A minibinder against a PCRF domain-containing protein

The surface covered by the binder on this target, a PCRF domain-containing protein from a Chloroflexota bacterium, had two chemically different parts. In one, loops and strands presented phenylalanine, proline, histidine, tryptophan and leucine side chains. In the other, helices displayed many acidic residues around a second tryptophan. All structures and effects described here were computed from models of the interface, and none was measured.

Target sequence: MGEQFLDSYEEVLMHGNHVLGGLGGKRHEFPWLIYAFRPSSQFDSIRHSFDEQNRLWDELQGFEDQLDEDPDLVELEDIIDSLESELDTIEQQIEALELYIRSERTGHITPIEQIHIRDGAAEILPKLV

Starting design, a minibinder of 78 residues: MRSYRKRRRKAQLKAIKNWQAKVKEMAKKGEFKSKEEAEELAEFLRAVRKALRKTKDEEIRRALERLLSLFNEEILER

Predicted structure:
């Protein structure tokens, strides 16, 4: 009821039968689809996975920046490797959700291989089927 | 940022190779016959050509060129 804004969206992000939010402003950066993303309340059930993914990327960038400025900090390499392993795990967890894009005009679905959501945007690597 | 660029490059190259295989499959099936499908193909090809103009990576450039060549031979010239 409080999510009538979804009626204005030509495409939506889906988890099972739940509409997670509206996808707009579509751009192509082959092979990625880039959207502005407006979450619904249904997104709250999986928001934590994207928050964790974002946290891991922010930490990784910070340590890589330190290593670039001081390559003698070789102890950071193990930390970076550990963060990359954690990123692989969270990406696998997100992929296991089997999210997809649904066209509201046609009902066509686009399965998602990878998705990264932050700052009101979604970067989506579609599955090729 | 090294890890991000590496992962993005790997994903792009994999996607290009997967599309190369898909184009061959689509040609066998004759799937591009509607006006709607033609418009989607045009948008897709514009995105691929844009990526080709932007890349400085030799392996990605060659893979994108091969993808476009397959489209021309298998889909557009049939």
């Amino acid at each position: 009821m409080g999510e009538q804004f979804l009626d204005s969206y030509e495409e939506v992000l889906m988890h099972g039968n739940h509409v997670l939010g509206g996808l707009g402003g579509k751009r192509h950066e082959f092979p990625w689809l880039i959207y502005a993303f407006r979450p619904s309340s249904q997104f709250d059930s999986i928001r934590h996975s994207f928050d964790e993914q974002n946290r891991l990327w922010d930490e990784l960038q910070g340590f890589e920046d330190q290593l670039d400025e001081d390559p003698d900090l070789v102890e950071l390499e193990d930390i970076i490797d550990s963060l990359e392993s954690e990123l692989d795990t969270i990406e696998q967890q997100i992929e296991a959700l089997e999210l997809y894009i649904r066209s509201e005009r046609t009902g066509h679905i686009t399965p998602i291989e990878q998705i990264h959501i932050r700052d009101g945007a979604a970067e989506i690597l579609p599955k090729l089927v | 940022m090294r890890s991000y660029r590496k992962r993005r490059r790997k994903a792009q190259l994999k996607a290009i190779k997967n599309w190369q295989a898909k184009v061959k499959e689509m040609a066998k099936k004759g799937e591009f016959k509607s006006k709607e499908e033609a418009e989607e193909l045009a948008e897709f090809l514009r995105a691929v050509r844009k990526a080709l103009r932007k890349t400085k990576d030799e392996e990605i450039r060659r893979a994108l060129e091969r993808l476009l060549s397959l489209f021309n031979e298998e889909i557009l010239e049939r």

The binder's opening loop and the start of its first helix lay against the acidic region, while residues from all three of its helices gathered around target Phe30. Each mutant was made from the best design so far and compared with it.

The first mutant combined Arg2Asn, Tyr4His, Gln12Ala and Lys14Gln. Binder Arg2 and Lys14 had formed salt bridges with target Asp68 and Glu113, Tyr4 had hydrogen-bonded to target Glu123, and Gln12 to the backbone of target Phe30. Predicted binding after these mutations was greatly reduced. All those polar links disappeared, although His4 still rested on target Trp57 and Ala12 on target Pro31. Their combined loss may have been responsible, but no single mutation could be blamed.

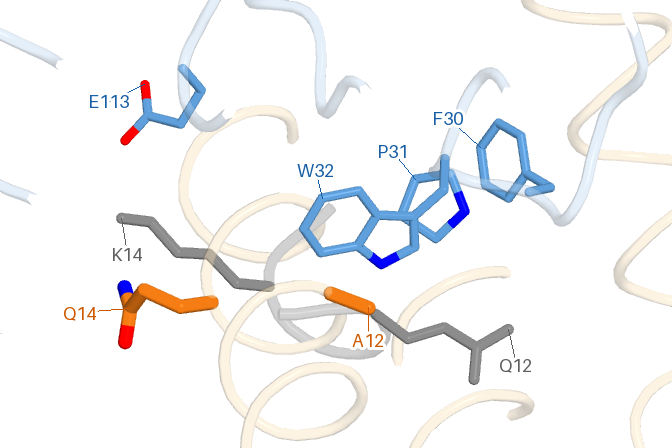
Gln12Ala and Lys14Gln, with old side chains in gray, new ones in orange, and target Phe30, Pro31, Trp32 and Glu113 in blue. These views use one predicted model apiece and draw its polar contacts as dashes; the text follows the consensus of the predictions, so the two can differ.

Trp19Leu changed a first-helix residue that lay against target Phe30 and Leu128. The substitution was predicted to reduce affinity sharply. Leucine reached the same partners, but binder Lys22 lost its packing against Leu128. The smaller side chain probably could not cover this nonpolar patch as fully as the broad indole ring.

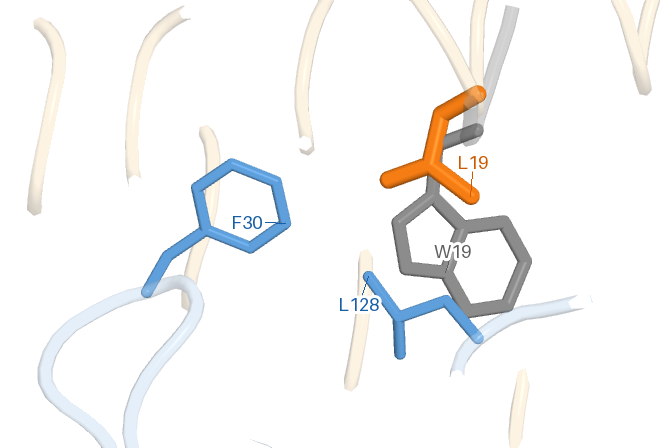
Trp19Leu beside target Phe30 and Leu128.

Gln12Met replaced the first-helix glutamine that bonded to the backbone of target Phe30 and touched Pro31 and Trp32. After this mutation, the binder was expected to bind more tightly. Methionine lay against Phe30 and Pro31, and binder Ala51 also came into contact with Phe30. The hydrogen bond was lost, as were some polar links elsewhere, which suggested that a flexible nonpolar side chain was worth more beside these rings. This mutant became the best design so far.

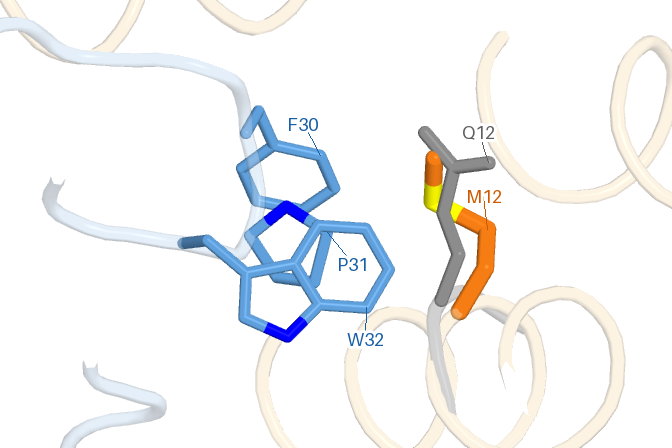
Gln12Met beside target Phe30, Pro31 and Trp32.

Arg7Ser altered a residue early in the first helix that formed salt bridges with target Asp88 and Glu91, bonded to the Glu84 backbone and leaned on Trp57 and Leu87. As a variant of the best design so far, it was modelled as about equally effective. Serine kept only the Trp57 contact, but the binder shifted, and its Met1 met target His116, Arg118 and Ala121. That rearrangement may have offset the losses. The mutation was not kept.

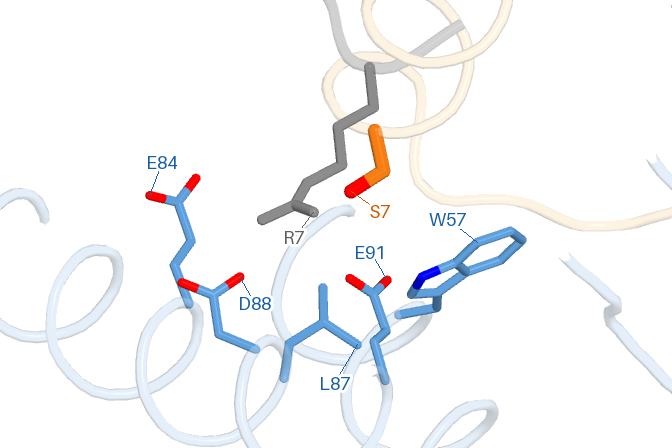
Arg7Ser with target Trp57, Glu84, Leu87, Asp88 and Glu91.

Lys14Tyr exchanged the first-helix lysine that paired with target Glu113. Computed binding after the mutation was essentially unchanged. Tyrosine lay against the same glutamate and hydrogen-bonded to it, apparently a fair trade for the salt bridge. Lysine stayed in the design.

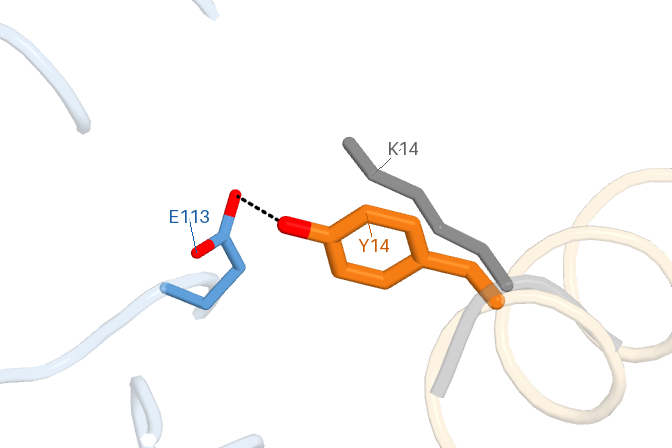
Lys14Tyr beside target Glu113.

Leu64Ile, in the third helix, changed a residue that touched target Phe30. The substitution was predicted to be neutral for affinity. Isoleucine, which branches closer to the backbone, made no lasting target contact, while binder Lys6 gained a salt bridge to target Glu84. The leucine contact was perhaps minor, or its loss was compensated. The mutation was set aside.

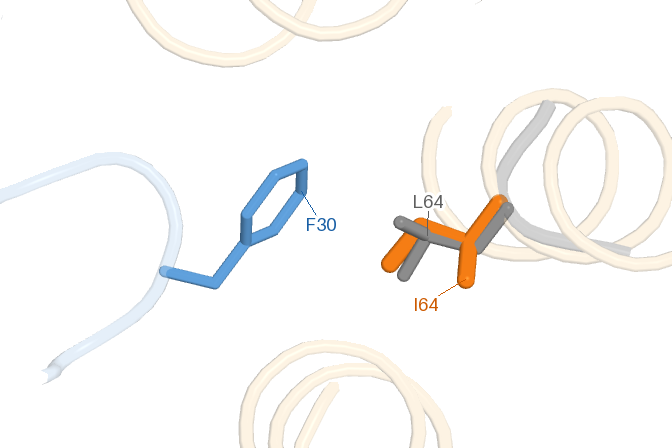
Leu64Ile near target Phe30.

The next mutant carried Arg2Ile, Arg8Glu, Asn18Leu and Arg49Glu. Binder Arg2 had engaged target Glu64 and Asp68, and Arg8 had touched target Trp32 and paired with Glu123. Asn18 had only grazed target Leu128, and Arg49 had no regular partner. After these mutations, the binder was expected to bind far more loosely. Ile2 lost contact, Glu8 lay against target Trp57, Leu18 packed against Leu128, and Glu49 remained unengaged. Removing arginines and adding glutamates plausibly suited the acidic target poorly, although the individual effects were not separated.

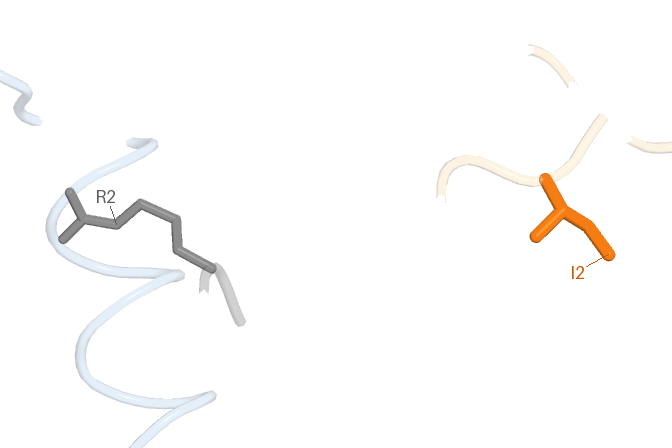
Arg2Ile, with the old binder laid onto the new pose and no target residue near enough to be drawn.

Ala47Arg replaced a small second-helix residue that sat against target His28. This variant was predicted to be a much weaker binder than the best design so far. Arginine kept the contact and added a hydrogen bond to His28, but binder Ala15 left target Pro31, and hydrogen bonds to target Glu64 and Glu84 were lost. Despite some new contacts elsewhere, the long side chain seemed to disturb the wider fit.

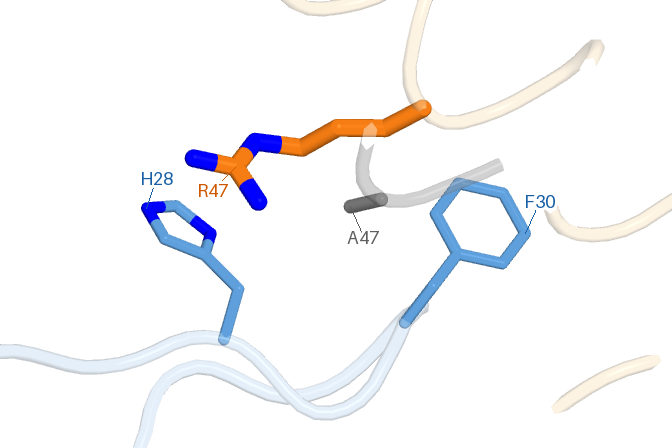
Ala47Arg beside target His28 and Phe30.

Arg5Thr, Lys6Arg, Ala11Ile and Ala47Ser were made together. Binder Arg5, in the opening loop, had no stable contact. Lys6 and Ala11 had only brushed target Glu84 and Trp32, respectively, and Ala47 had rested on target His28. Predicted binding after these mutations improved. The binder settled into a shifted position, with Thr5 against target Leu60, Gln61 and Glu64, and Arg6 paired with target Glu64 and Glu77. Ile11 touched target Trp32 and Trp57, while Ser47 fitted against target His28, Glu29 and Phe30 and bonded to the Phe30 backbone. Fuller packing and the new polar links could each have contributed. All four mutations joined Met12 in the best design so far.

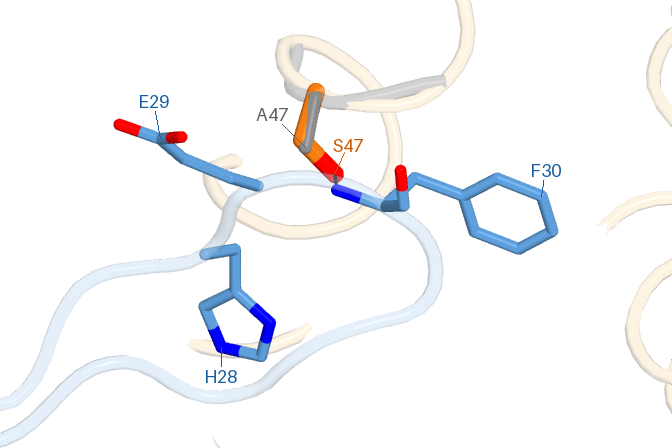
Ala47Ser with target His28, Glu29 and Phe30, the old binder laid onto the new pose.

Ala15Ser added a hydroxyl to a first-helix residue lying on target Pro31. The substitution was computed to have little effect on affinity. Serine preserved the contact, presumably because it was small enough for the same space. Alanine was retained.

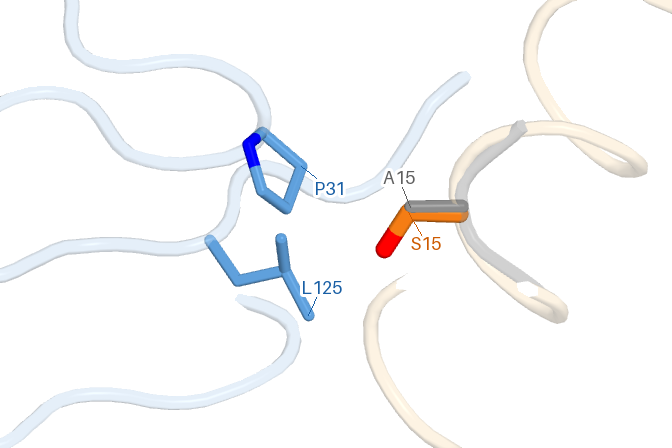
Ala15Ser near target Pro31 and Leu125.

Another mutant combined Thr5Arg, Lys29Arg, Glu37Ile and Glu77Asp. Of these binder residues, only Thr5 had consistently touched the target, at Leu60, Gln61 and Glu64. After the mutations, the binder was expected to bind much as before. Arg5 formed salt bridges with target Glu64, Asp65 and Asp68, while binder Arg6 exchanged target Glu77 for Asp81. The other new residues stayed out of contact. Charge pairs must compete with water, which may explain why adding them brought no net gain. None of the mutations was adopted.

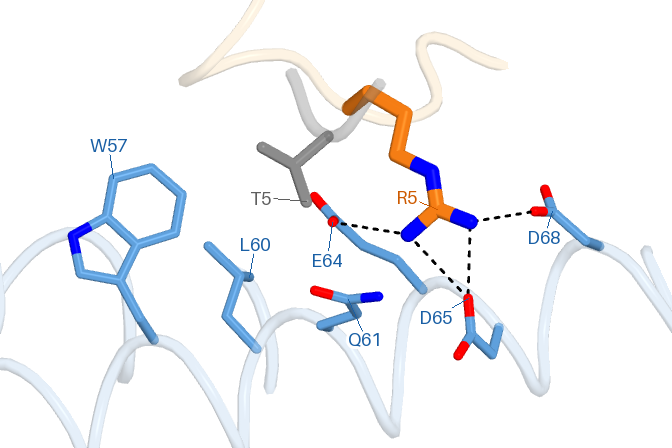
Thr5Arg with target Leu60, Gln61, Glu64, Asp65 and Asp68.

Asn18Glu changed a first-helix residue that only skimmed target Glu113 and Leu128. In the model, this variant bound about as well as the best design so far. Glutamate made just a glancing contact with Leu128, consistent with a position at the margin of the interface, and it was not carried forward.

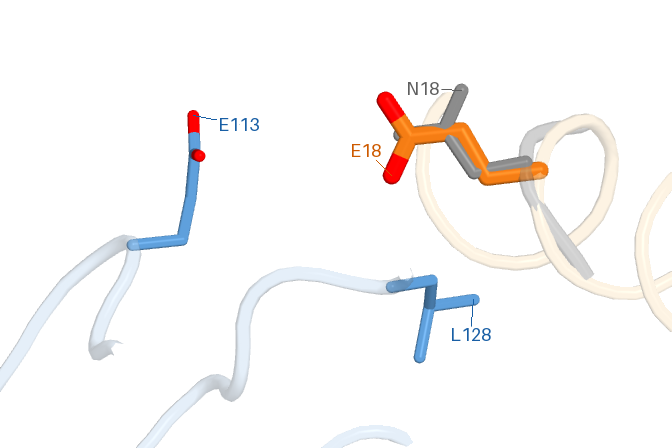
Asn18Glu near target Glu113 and Leu128.

Ile16Phe replaced a first-helix residue packed against target Phe30. Computed binding after the mutation was reduced. The new ring scarcely reached Phe30, and binder Ile11 lost its contact with target Trp57, although Arg8 and Met12 gained partners. Shape probably mattered more than size here, with the branched isoleucine fitting where a flat ring did not.

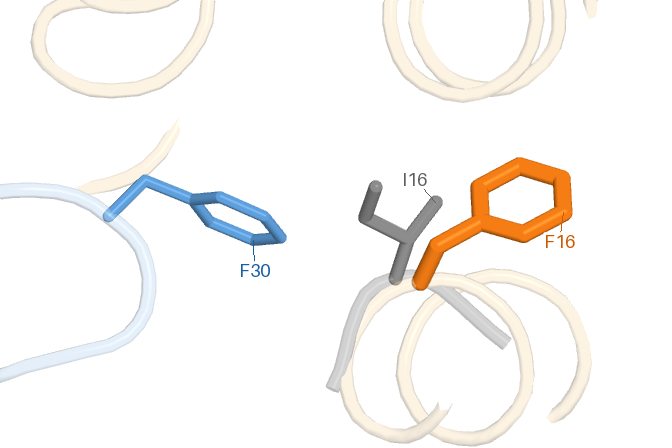
Ile16Phe beside target Phe30.

Arg46Ala shortened a second-helix residue that had no persistent target contact. The substitution was predicted to leave affinity about the same. Alanine made no contact either, so this charge appeared to contribute little to recognition. The design kept its arginine.

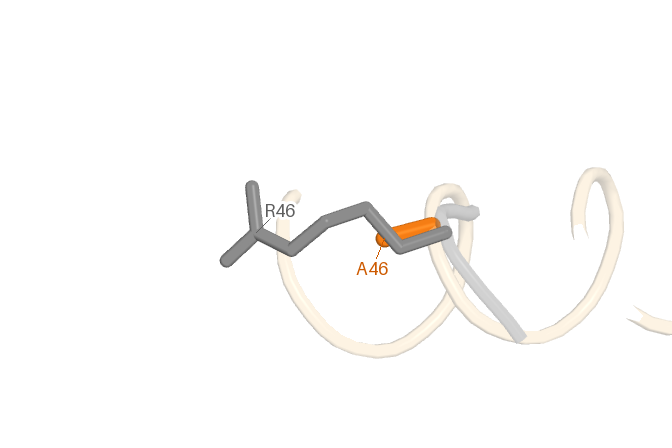
Arg46Ala, with no target residue near enough to be drawn.

Arg7Tyr, Arg8His, Trp19Gly and Val48Glu came as a group. Binder Arg7 had paired with target Glu84, Asp88 and Glu91, and both arginines had touched Trp57. Trp19 and Val48 had lain against target Phe30, with Trp19 also reaching Leu128. After these mutations, the binder was expected to bind far more loosely. No reliable arrangement of the complex emerged, so new contacts could not be assigned. Removing the indole, putting glycine in a helix and placing a charge beside Phe30 were all plausible causes.

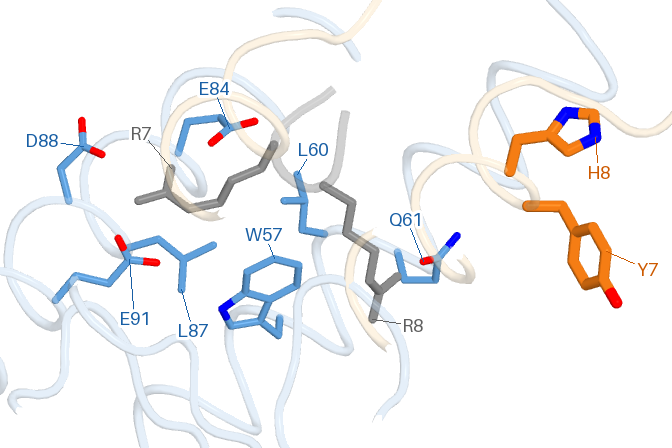
Arg7Tyr and Arg8His, with the mutant laid onto the earlier design's pose near target Trp57, Glu84, Asp88 and Glu91.

Arg7Lys changed only the arginine that paired with target Glu84, Asp88 and Glu91 and lay along Trp57, Leu60 and Leu87. As a variant of the best design so far, it was predicted to be a similarly effective binder. Lysine kept the bridges to Asp88 and Glu91 and the packing with Trp57 and Leu87, while binder Arg6 took over Glu84. Neighbouring basic residues seemed able to share these acidic partners. Arg7 remained.

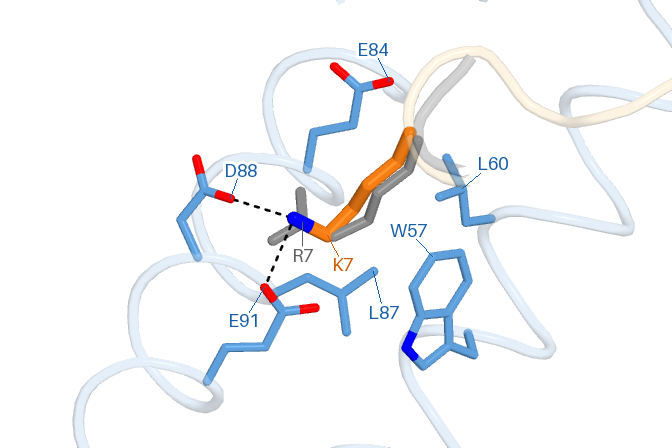
Arg7Lys with target Trp57, Leu60, Glu84, Leu87, Asp88 and Glu91.

Thr5Arg, Met12Gln, Glu31Asp and Ser47Ala were tested together. Binder Thr5 had touched target Leu60, Gln61 and Glu64, Met12 had covered target Phe30 and Pro31, and Ser47 had bonded to the Phe30 backbone. Glu31, in a binder loop, had no steady partner. Predicted binding after these mutations was reduced. Arg5, Gln12 and Ala47 made only faint contacts, Asp31 made none, and the serine's hydrogen bond was gone. Looser packing around Phe30 was a likely cause, in keeping with the earlier Gln12Met result, but each mutation's share remained unknown.

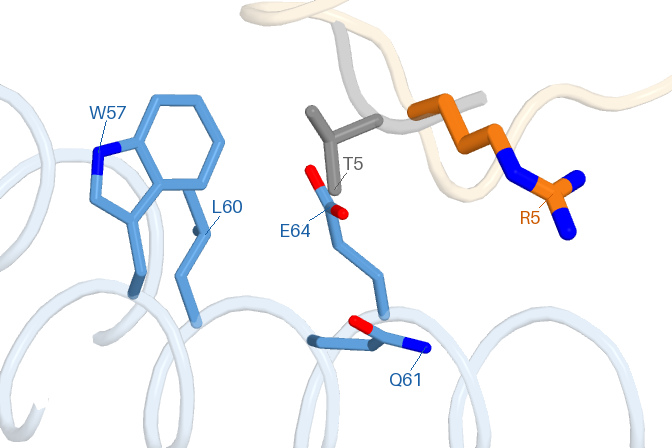
Thr5Arg with target Trp57, Leu60, Gln61 and Glu64.

The best design overall carried Arg5Thr, Lys6Arg, Ala11Ile, Gln12Met and Ala47Ser. It was predicted to bind better than the starting design, and its interface was modelled with confidence.

Final sequence: MRSYTRRRRKIMLKAIKNWQAKVKEMAKKGEFKSKEEAEELAEFLRSVRKALRKTKDEEIRRALERLLSLFNEEILER

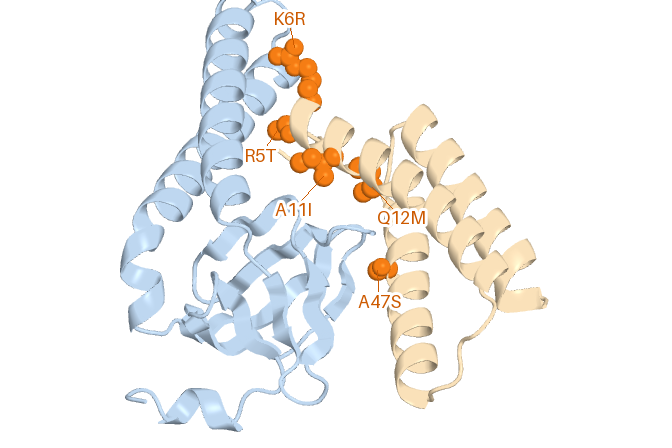
The whole final complex, with the target in pale blue, the binder in pale orange and the side chains that differ from the start as orange spheres.

Above all, the predictions favored a closely fitted nonpolar surround for target Phe30 and Pro31. Single mutations supported methionine over glutamine at binder position 12, isoleucine over phenylalanine at 16, and tryptophan over leucine at 19. Binder Ala15, Phe44, Val48, Leu64 and Leu67 completed this cluster, with conservative changes tolerated at 15 and 64. Position 47 appeared to need a small side chain. Serine there, isoleucine at 11 against the target's tryptophans, threonine at 5 and arginine at 6 were favored as a set.

Toward the acidic helices, the predictions favored a generally basic binder segment but were flexible about individual salt bridges, since position 7 accepted lysine or, with a shift of the binder, serine. They argued against exchanging several basic residues for neutral or acidic ones at once, placing a long side chain at 47 or an aromatic ring at 16, and shrinking Trp19.